The starting design was a nanobody directed at an HPr family phosphocarrier protein from Bacillaceae.

Target sequence: MILSQIIVNIPRGLQARNTCRLYVIASSFECNIHIIYKGITCEMDLMDIMNLNVLERDELTLVANGKDEKDAISTLKKFLSEGKFSFNNN

Starting nanobody: QVQLQESGGGLVQAGSSLRLACAATGSTSSILRIGWYRQAPGKQRGMVAIINIFGVTRYADSVKGRFTISRDNAKNTVYLQMNSLKPEDTATYYCHAKSTSPSGSSLGPESYWGQGTQVTVSS

Structure prediction before any mutation:
């Protein structure tokens, strides 16, 4: 299990397109992934994440638990902190 | 809708190599993760090797260092190179793909299976 605190550095935070991208990234891994935001625990569900209303420069915690948890956190961190969304590990 | 077709199975002697292929057709851009599972008679189907859209791979402990999963960038084909085959590798090998819902709705991801290809390793 890995907990990682991340400052969201993507334009407009987790709006519809960015939430869809987050869902795609998380769903490509085997491990269980959820978010903690302002004390609210949110599973990897598109509508539930959008309802969090995560804004640019907000902090959230990623929680990953499973065989590929390290790779999942690394990939998600690149997306949330750097805006990188690449299928070839770039 | 994703359709998966396995090929490359057969009967070989222990120590031999085989290369399995899984050709994917249909809505292949929705595939998030694809790989190989196997099932021997009387056993549960188990993961062998998987690769996701970011190129991250995982292997069952029993095949690490002997099997290699890869993707063709011209795509929609995933390969399993099986080296140093053992009698315990005898199984039906199934291709499996996990894909997204097309709309991104609250519906869970979809799972697709091939028909399987038999690998038999004689001692």
């Amino acid at each position: 299990m890995i907990l990682s605190q991340i400052i969201v550095n993507i334009p407009r935070g987790l709006q519809a397109r960015n939430t869809c991208r987050l869902y795609v990234i998380a769903s490509s891994f085997e491990c269980n992934i959820h978010i903690i935001y302002k004390g609210i625990t949110c599973e990897m569900d598109l509508m539930d994440i959008m309802n969090l209303n995560v804004l640019e420069r907000d902090e959230l915690t990623l929680v990953a638990n499973g065989k590929d948890e390290k790779d999942a956190i690394s990939t998600l961190k690149k997306f949330l902190s750097e805006g990188k969304f690449s299928f070839n590990n770039n | 809708q994703v359709q998966l077709q396995e090929s490359g199975g057969g009967l070989v002697q222990a120590g031999s190599s085989l290369r399995l292929a899984c050709a994917a057709t249909g809505s292949t851009s929705s595939i998030l993760r694809i790989g190989w599972y196997r099932q021997a008679p009387g056993k549960q189907r188990g993961m062998v090797a998987i690769i996701n859209i970011f190129g991250v791979t995982r292997y069952a402990d029993s095949v690490k260092g002997r099997f290699t999963i890869s993707r063709d960038n011209a795509k929609n084909t995933v390969y399993l190179q099986m080296n140093s085959l053992k009698p315990e590798d005898t199984a039906t090998y199934y291709c499996h793909a996990k894909s997204t819902s097309p709309s991104g709705s609250s519906l869970g991801p979809e799972s697709y299976w091939g028909q399987g290809t038999q690998v038999t390793v004689s001692s």

Residues are numbered sequentially along each chain, without an antibody scheme. From CDR2, Ile53, Phe54 and Val56 covered a largely hydrophobic target patch including Ile25, Phe29, Thr75 and Phe87. The binder's Leu32, Arg33, Asn52 and Lys98 met the target's Ser27 to Phe29, where a helix gives way to a loop, while its Arg33, Ile50 and Arg58 gathered around the target's Glu30. All structures and binding outcomes described here were predicted computationally, not measured. Each step edited the baseline, the best design so far.

The first step, I53F/R58Y, changed CDR2. Ile53 had touched the target's Ser28 and Phe87, and Arg58 had formed a salt bridge with its Glu30 while lying against Lys67. Predicted engagement of the target waned sharply. The variant could not be placed reliably. Tyrosine cannot supply the charge for a salt bridge, a plausible cost, although either edit could have contributed.

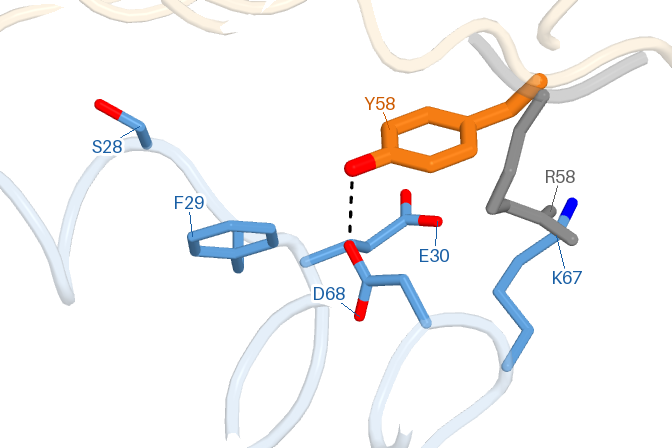
R58Y near the target's Glu30, Lys67 and Asp68, with the old side chain gray, the new one orange and target residues blue. Only one of the repeated predictions is pictured each time, with dashes for its possible hydrogen bonds; the description keeps to bonds found in a majority of the models.

N52S shortened a CDR2 asparagine that had rested on the target's Ser28 and hydrogen-bonded to its backbone. The binder bearing this edit fell far short of the baseline in predicted binding. No dependable pose emerged, but serine was probably too short to keep that bond.

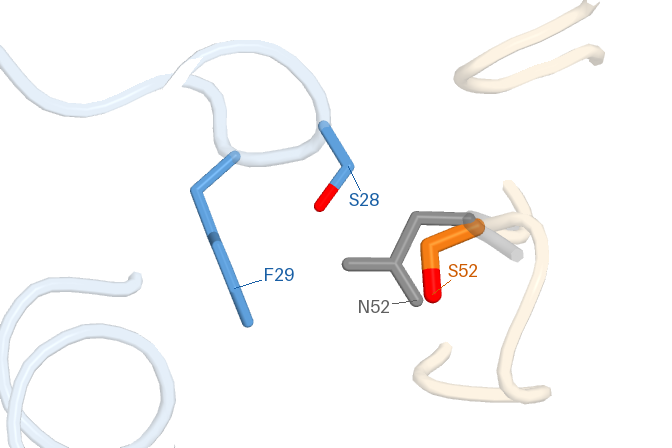
N52S laid onto the baseline's pose, beside the target's Ser28 and Phe29.

L32K replaced the CDR1 leucine lying against the target's Ser27 and Ser28. This binder was expected to engage the target much less tightly than the baseline. Its position was uncertain; the lysine may have brought a charge into a close contact that offered no acidic partner.

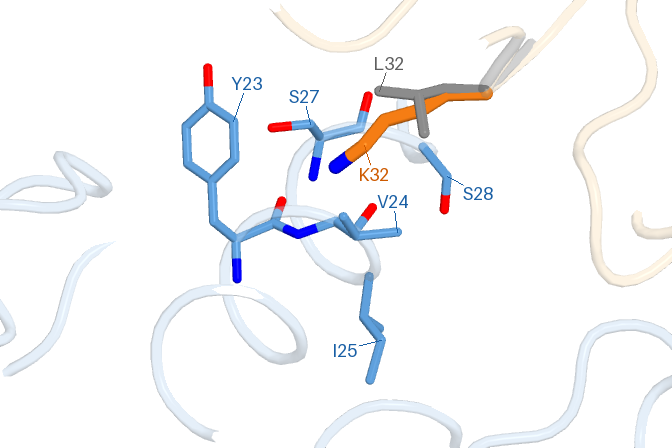
L32K laid onto the baseline's pose, near the target's Val24, Ser27 and Ser28.

L32W/I53F enlarged both Leu32 and Ile53, which shared the target's Ser28 and also touched its Ser27 and Phe87, respectively. Modelled binding after these edits was far weaker. No convincing arrangement was found, and two rings may have crowded the same stretch of helix.

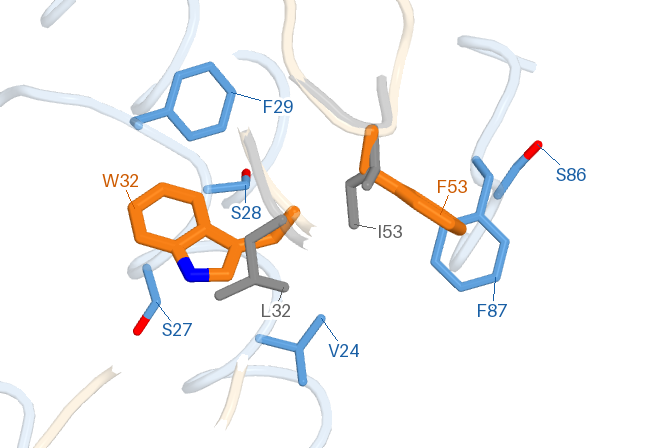
L32W/I53F laid onto the baseline's pose, with the target's Ser27, Ser28 and Phe87.

I50R put a positive charge in CDR2 where isoleucine had leaned on the target's Glu30. For this variant, the interface was predicted to bind far worse. The pose was unresolved. Arginine might seem suited to a glutamate, but the binder's Arg33 and Arg58 already attended it, so a third could have added crowding and repulsion.

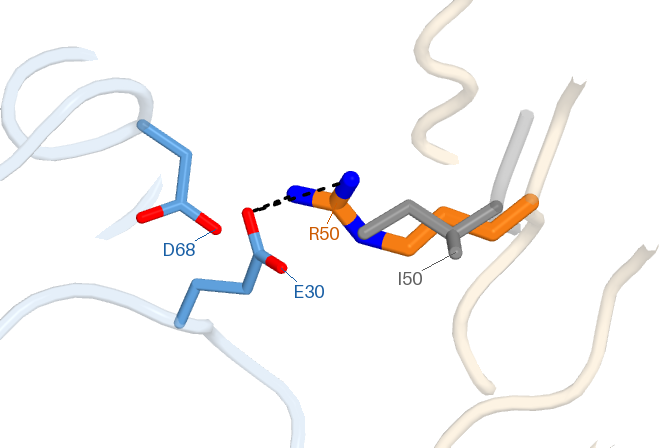
I50R beside the target's Glu30 and Asp68.

The next step made I53F alone, at the isoleucine touching the target's Ser28 and Phe87. Computed engagement waned, and without a trustworthy pose the cause remained unclear. The loss was smaller than in either pair containing I53F, suggesting that R58Y and L32W had each added a penalty.

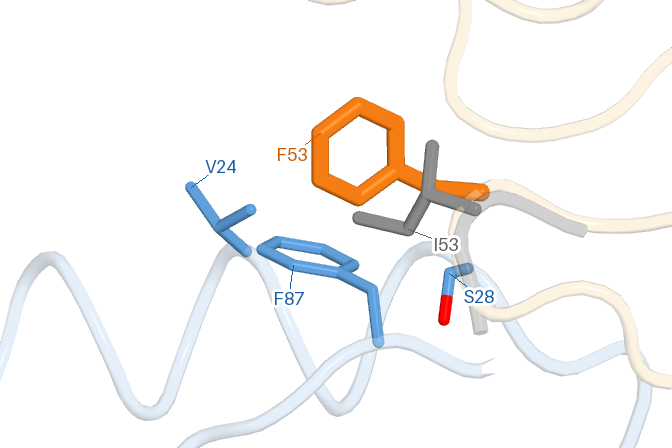
I53F with the target's Val24, Ser28 and Phe87.

S30Y/G108Q altered a CDR1 serine and a CDR3 glycine, neither in steady contact with the target. The binder bearing both outperformed the baseline in the predictions and replaced it. Its Tyr30 grazed the target's Phe87, and Gln108 hydrogen-bonded to the target's Tyr23, which Pro109 now also touched. The framework's Asn73 bonded to the backbone of the target's Asn88, while Ile53 left the target's Ser28. Longer side chains apparently extended the interface at its edges, though neither edit could be credited alone.

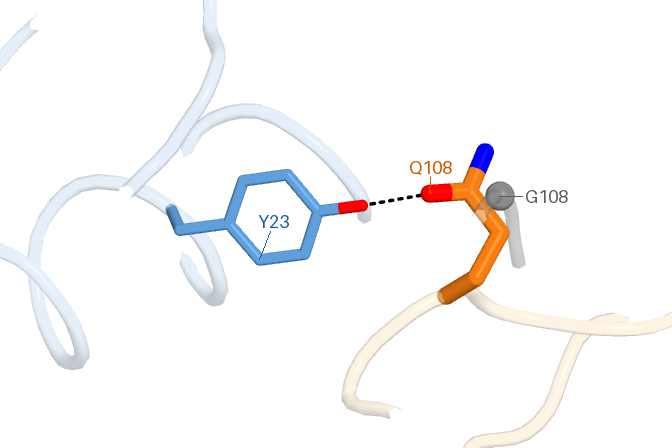
G108Q beside the target's Tyr23.

On this baseline, I53W replaced an isoleucine that now touched only the target's Phe87. The variant was predicted to engage less tightly. The tryptophan hydrogen-bonded to the target's backbone at Ser86 and Phe87 and lay against Phe87 and Asn88. However, the binder's Phe54, Val56 and Asn73 lost contacts with the target's Ser86, Phe29 and Asn88, respectively, so the large ring may have gained its bonds at its neighbours' expense.

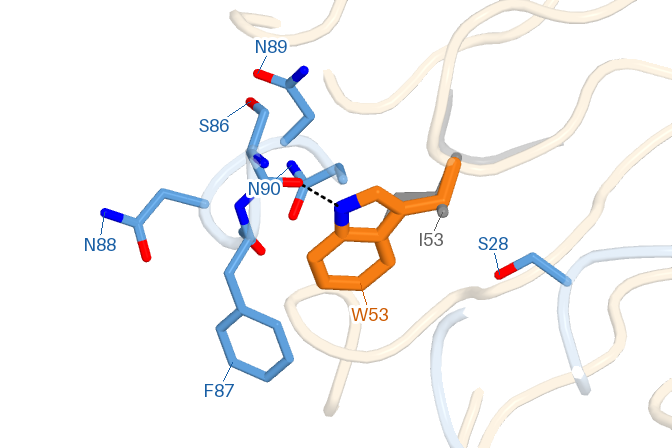
I53W among the target's Ser86, Phe87 and Asn88.

I53Y offered tyrosine for the same contact with the target's Phe87. Predicted binding was about the same, and isoleucine was retained. The tyrosine kept that contact and bonded to the backbone of Phe87. The binder's Phe54 traded the target's Ser86 for Phe85, and Asn73 lost its bond to the target's Asn88. Gains and losses seemed to cancel: a ring could be tolerated here, but none of those tried helped.

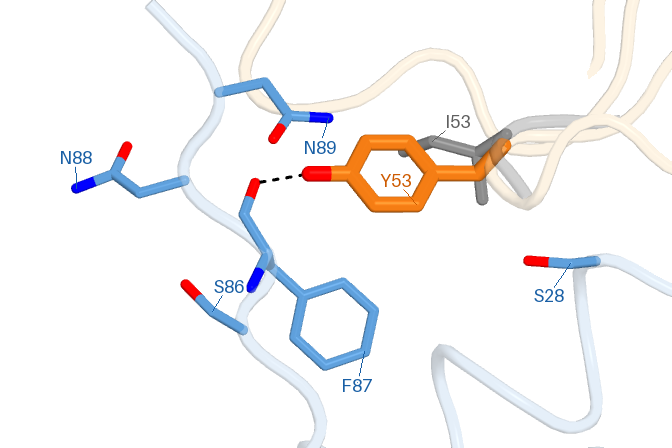
I53Y near the target's Ser86, Phe87 and Asn88.

F54I/R58Y changed the phenylalanine set among the target's Ile25, Ser28, Thr75, Ser86 and Phe87, along with the arginine paired with its Glu30. The modelled interface bound far worse and had no reliable geometry. The missing salt bridge was again a suspect, although isoleucine, which branches close to the backbone, may also have fitted the patch poorly.

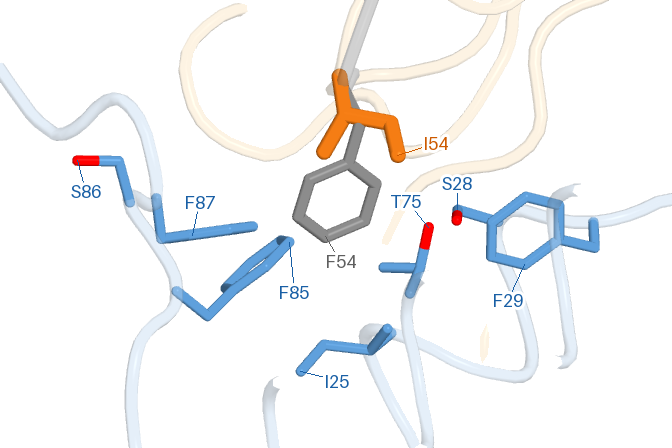
F54I among the target's Ile25, Thr75 and Phe87.

S29H/R33L edited CDR1, where Ser29 had brushed the target's Asn89, and Arg33 had bonded to the target's backbone at Ser28 and Phe29 while touching Glu30. Predicted engagement waned. The histidine made no steady contact, and the leucine only skimmed the target's Ser28 and Glu30. At the target's Tyr23, the binder's Leu107 gained a backbone hydrogen bond and Pro109 lost contact. Leucine's side chain cannot donate hydrogen bonds, making R33L the likelier cause, though it was not isolated.

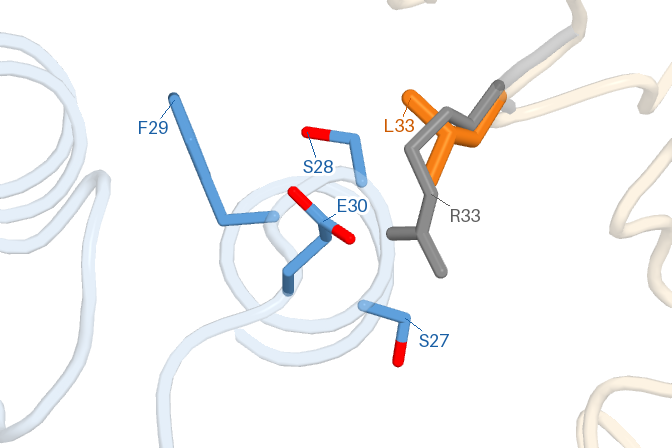
R33L beside the target's Ser28, Phe29 and Glu30.

K98M removed the CDR3 amine that had bonded to the backbone of the target's Ser27. This binder was predicted to perform like the baseline, which was kept. The methionine found no lasting contact, implying that the lysine's bond contributed little, perhaps because water could replace it.

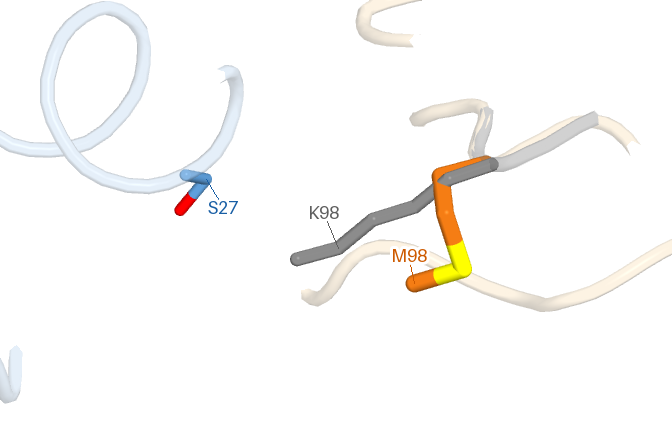
K98M near the target's Ser27.

L107I exchanged a CDR3 leucine, resting against the target's Cys20 and Tyr23, for its isomer. The variant was expected to engage about as tightly as the baseline and was not adopted. The isoleucine kept only Tyr23; the binder's Tyr30 settled against the target's Phe87, and Phe54 left the target's Ser86. Exact side-chain shape seemed to matter little at position 107.

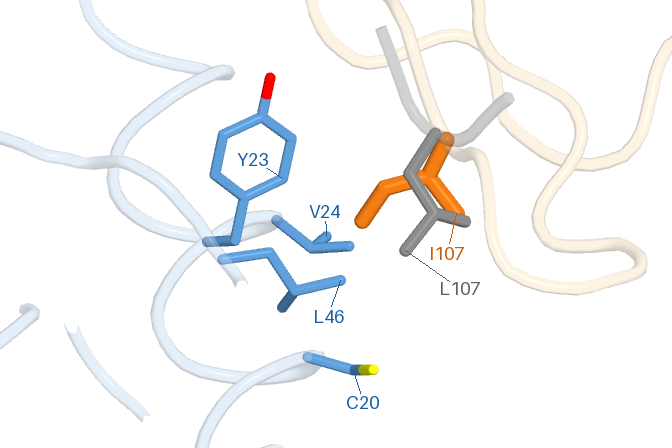
L107I with the target's Cys20, Tyr23 and Val24.

F54M substituted methionine for the ring touching the target's Ile25, Ser28, Thr75, Ser86 and Phe87. Computed binding was stronger, and the variant became the baseline. The methionine kept Ile25, Thr75 and Phe87 but released the serines. The binder's Tyr30 moved against the target's Phe87 and Asn52 gained a hydrogen bond to the target's Ser28, while Asn73 lost its bond to the target's Asn88 and Pro109 left its Tyr23. A flexible, unbranched side chain may have fitted the hydrophobic patch while letting nearby residues seat better.

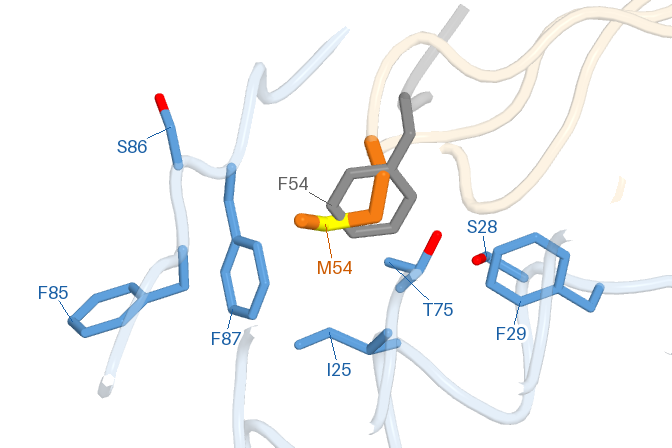
F54M among the target's Ile25, Thr75 and Phe87.

T28S/R58H changed a CDR1 threonine without steady target contact and the arginine that bridged to the target's Glu30 and touched Lys67. For this variant, the interface was predicted to bind far worse. The new serine made no steady contact either. The histidine bonded to the backbone of the target's Lys67 and touched Lys67 and Asp68, but lost Glu30. The binder's Arg33 also lost its bond to the target's Ser28, while Pro109 regained the target's Tyr23. Every variant lacking Arg58 had fared badly, pointing to the salt bridge, although each carried a second edit.

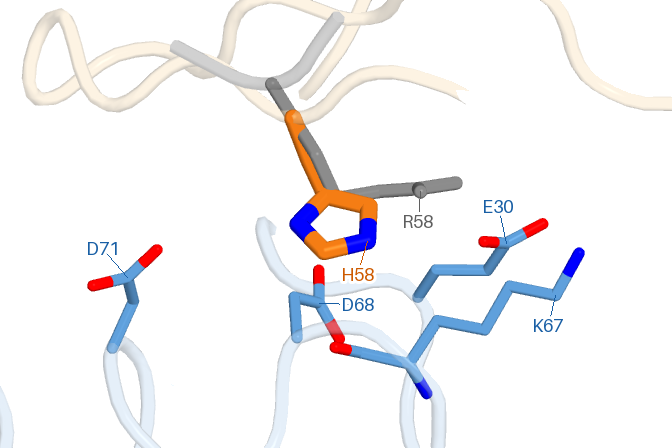
R58H near the target's Glu30, Lys67 and Asp68.

S105G/L107F edited CDR3, where Ser105 had no steady contact and the backbone of Leu107 bonded to the target's Tyr23. Predicted engagement persisted essentially unchanged, and the baseline stood. The glycine stayed clear of the target, while the phenylalanine preserved the backbone bond and lay against the target's Tyr23 and Leu46. The added contacts brought no evident gain, consistent with a permissive position.

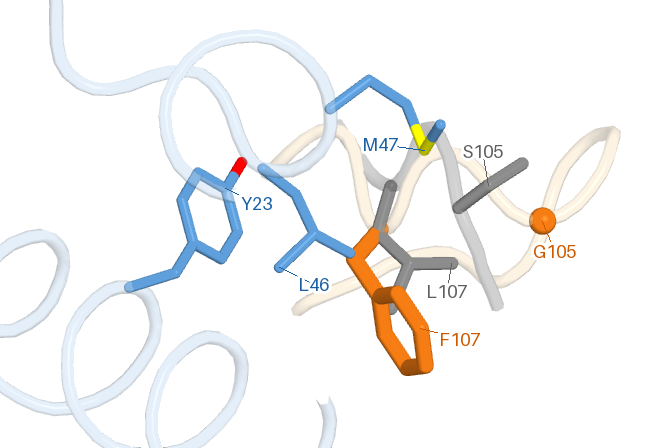
S105G/L107F with the target's Tyr23, Leu46 and Met47.

The best design overall carried S30Y/F54M/G108Q. It was predicted to bind far better than the start, with a confidently modelled interface, although the bond from its Gln108 to the target's Tyr23 was no longer among the main contacts.

Final nanobody: QVQLQESGGGLVQAGSSLRLACAATGSTSYILRIGWYRQAPGKQRGMVAIINIMGVTRYADSVKGRFTISRDNAKNTVYLQMNSLKPEDTATYYCHAKSTSPSGSSLQPESYWGQGTQVTVSS

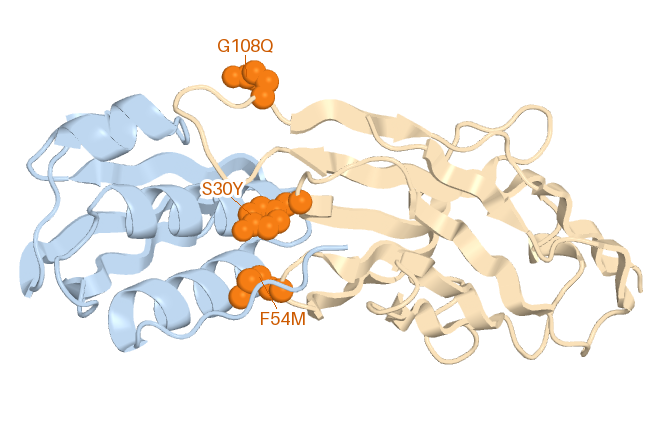
The whole final complex, with the target pale blue, the binder pale orange and side chains that differ from the start as orange spheres.

For this target, the predictions favoured a hydrophobic centre flanked by specific polar contacts. The target's Ile25, Thr75 and Phe87 were best served by a flexible methionine at binder position 54, with isoleucine at 53 and, from a paired edit, tyrosine at 30 also meeting Phe87. The target's Ser27 to Phe29 suited a moderately sized nonpolar residue at 32, asparagine at 52 and, probably, arginine at 33 to bond with the backbone. Its Glu30 appeared to need an arginine partner at 58, with uncharged isoleucine alongside at 50. Positions 98 and 107 tolerated the hydrophobic replacements tried. The predictions argued against added positive charge at 32 or 50, a shorter side chain at 52, phenylalanine or tryptophan at 53, and giving up the arginines at 33 and 58.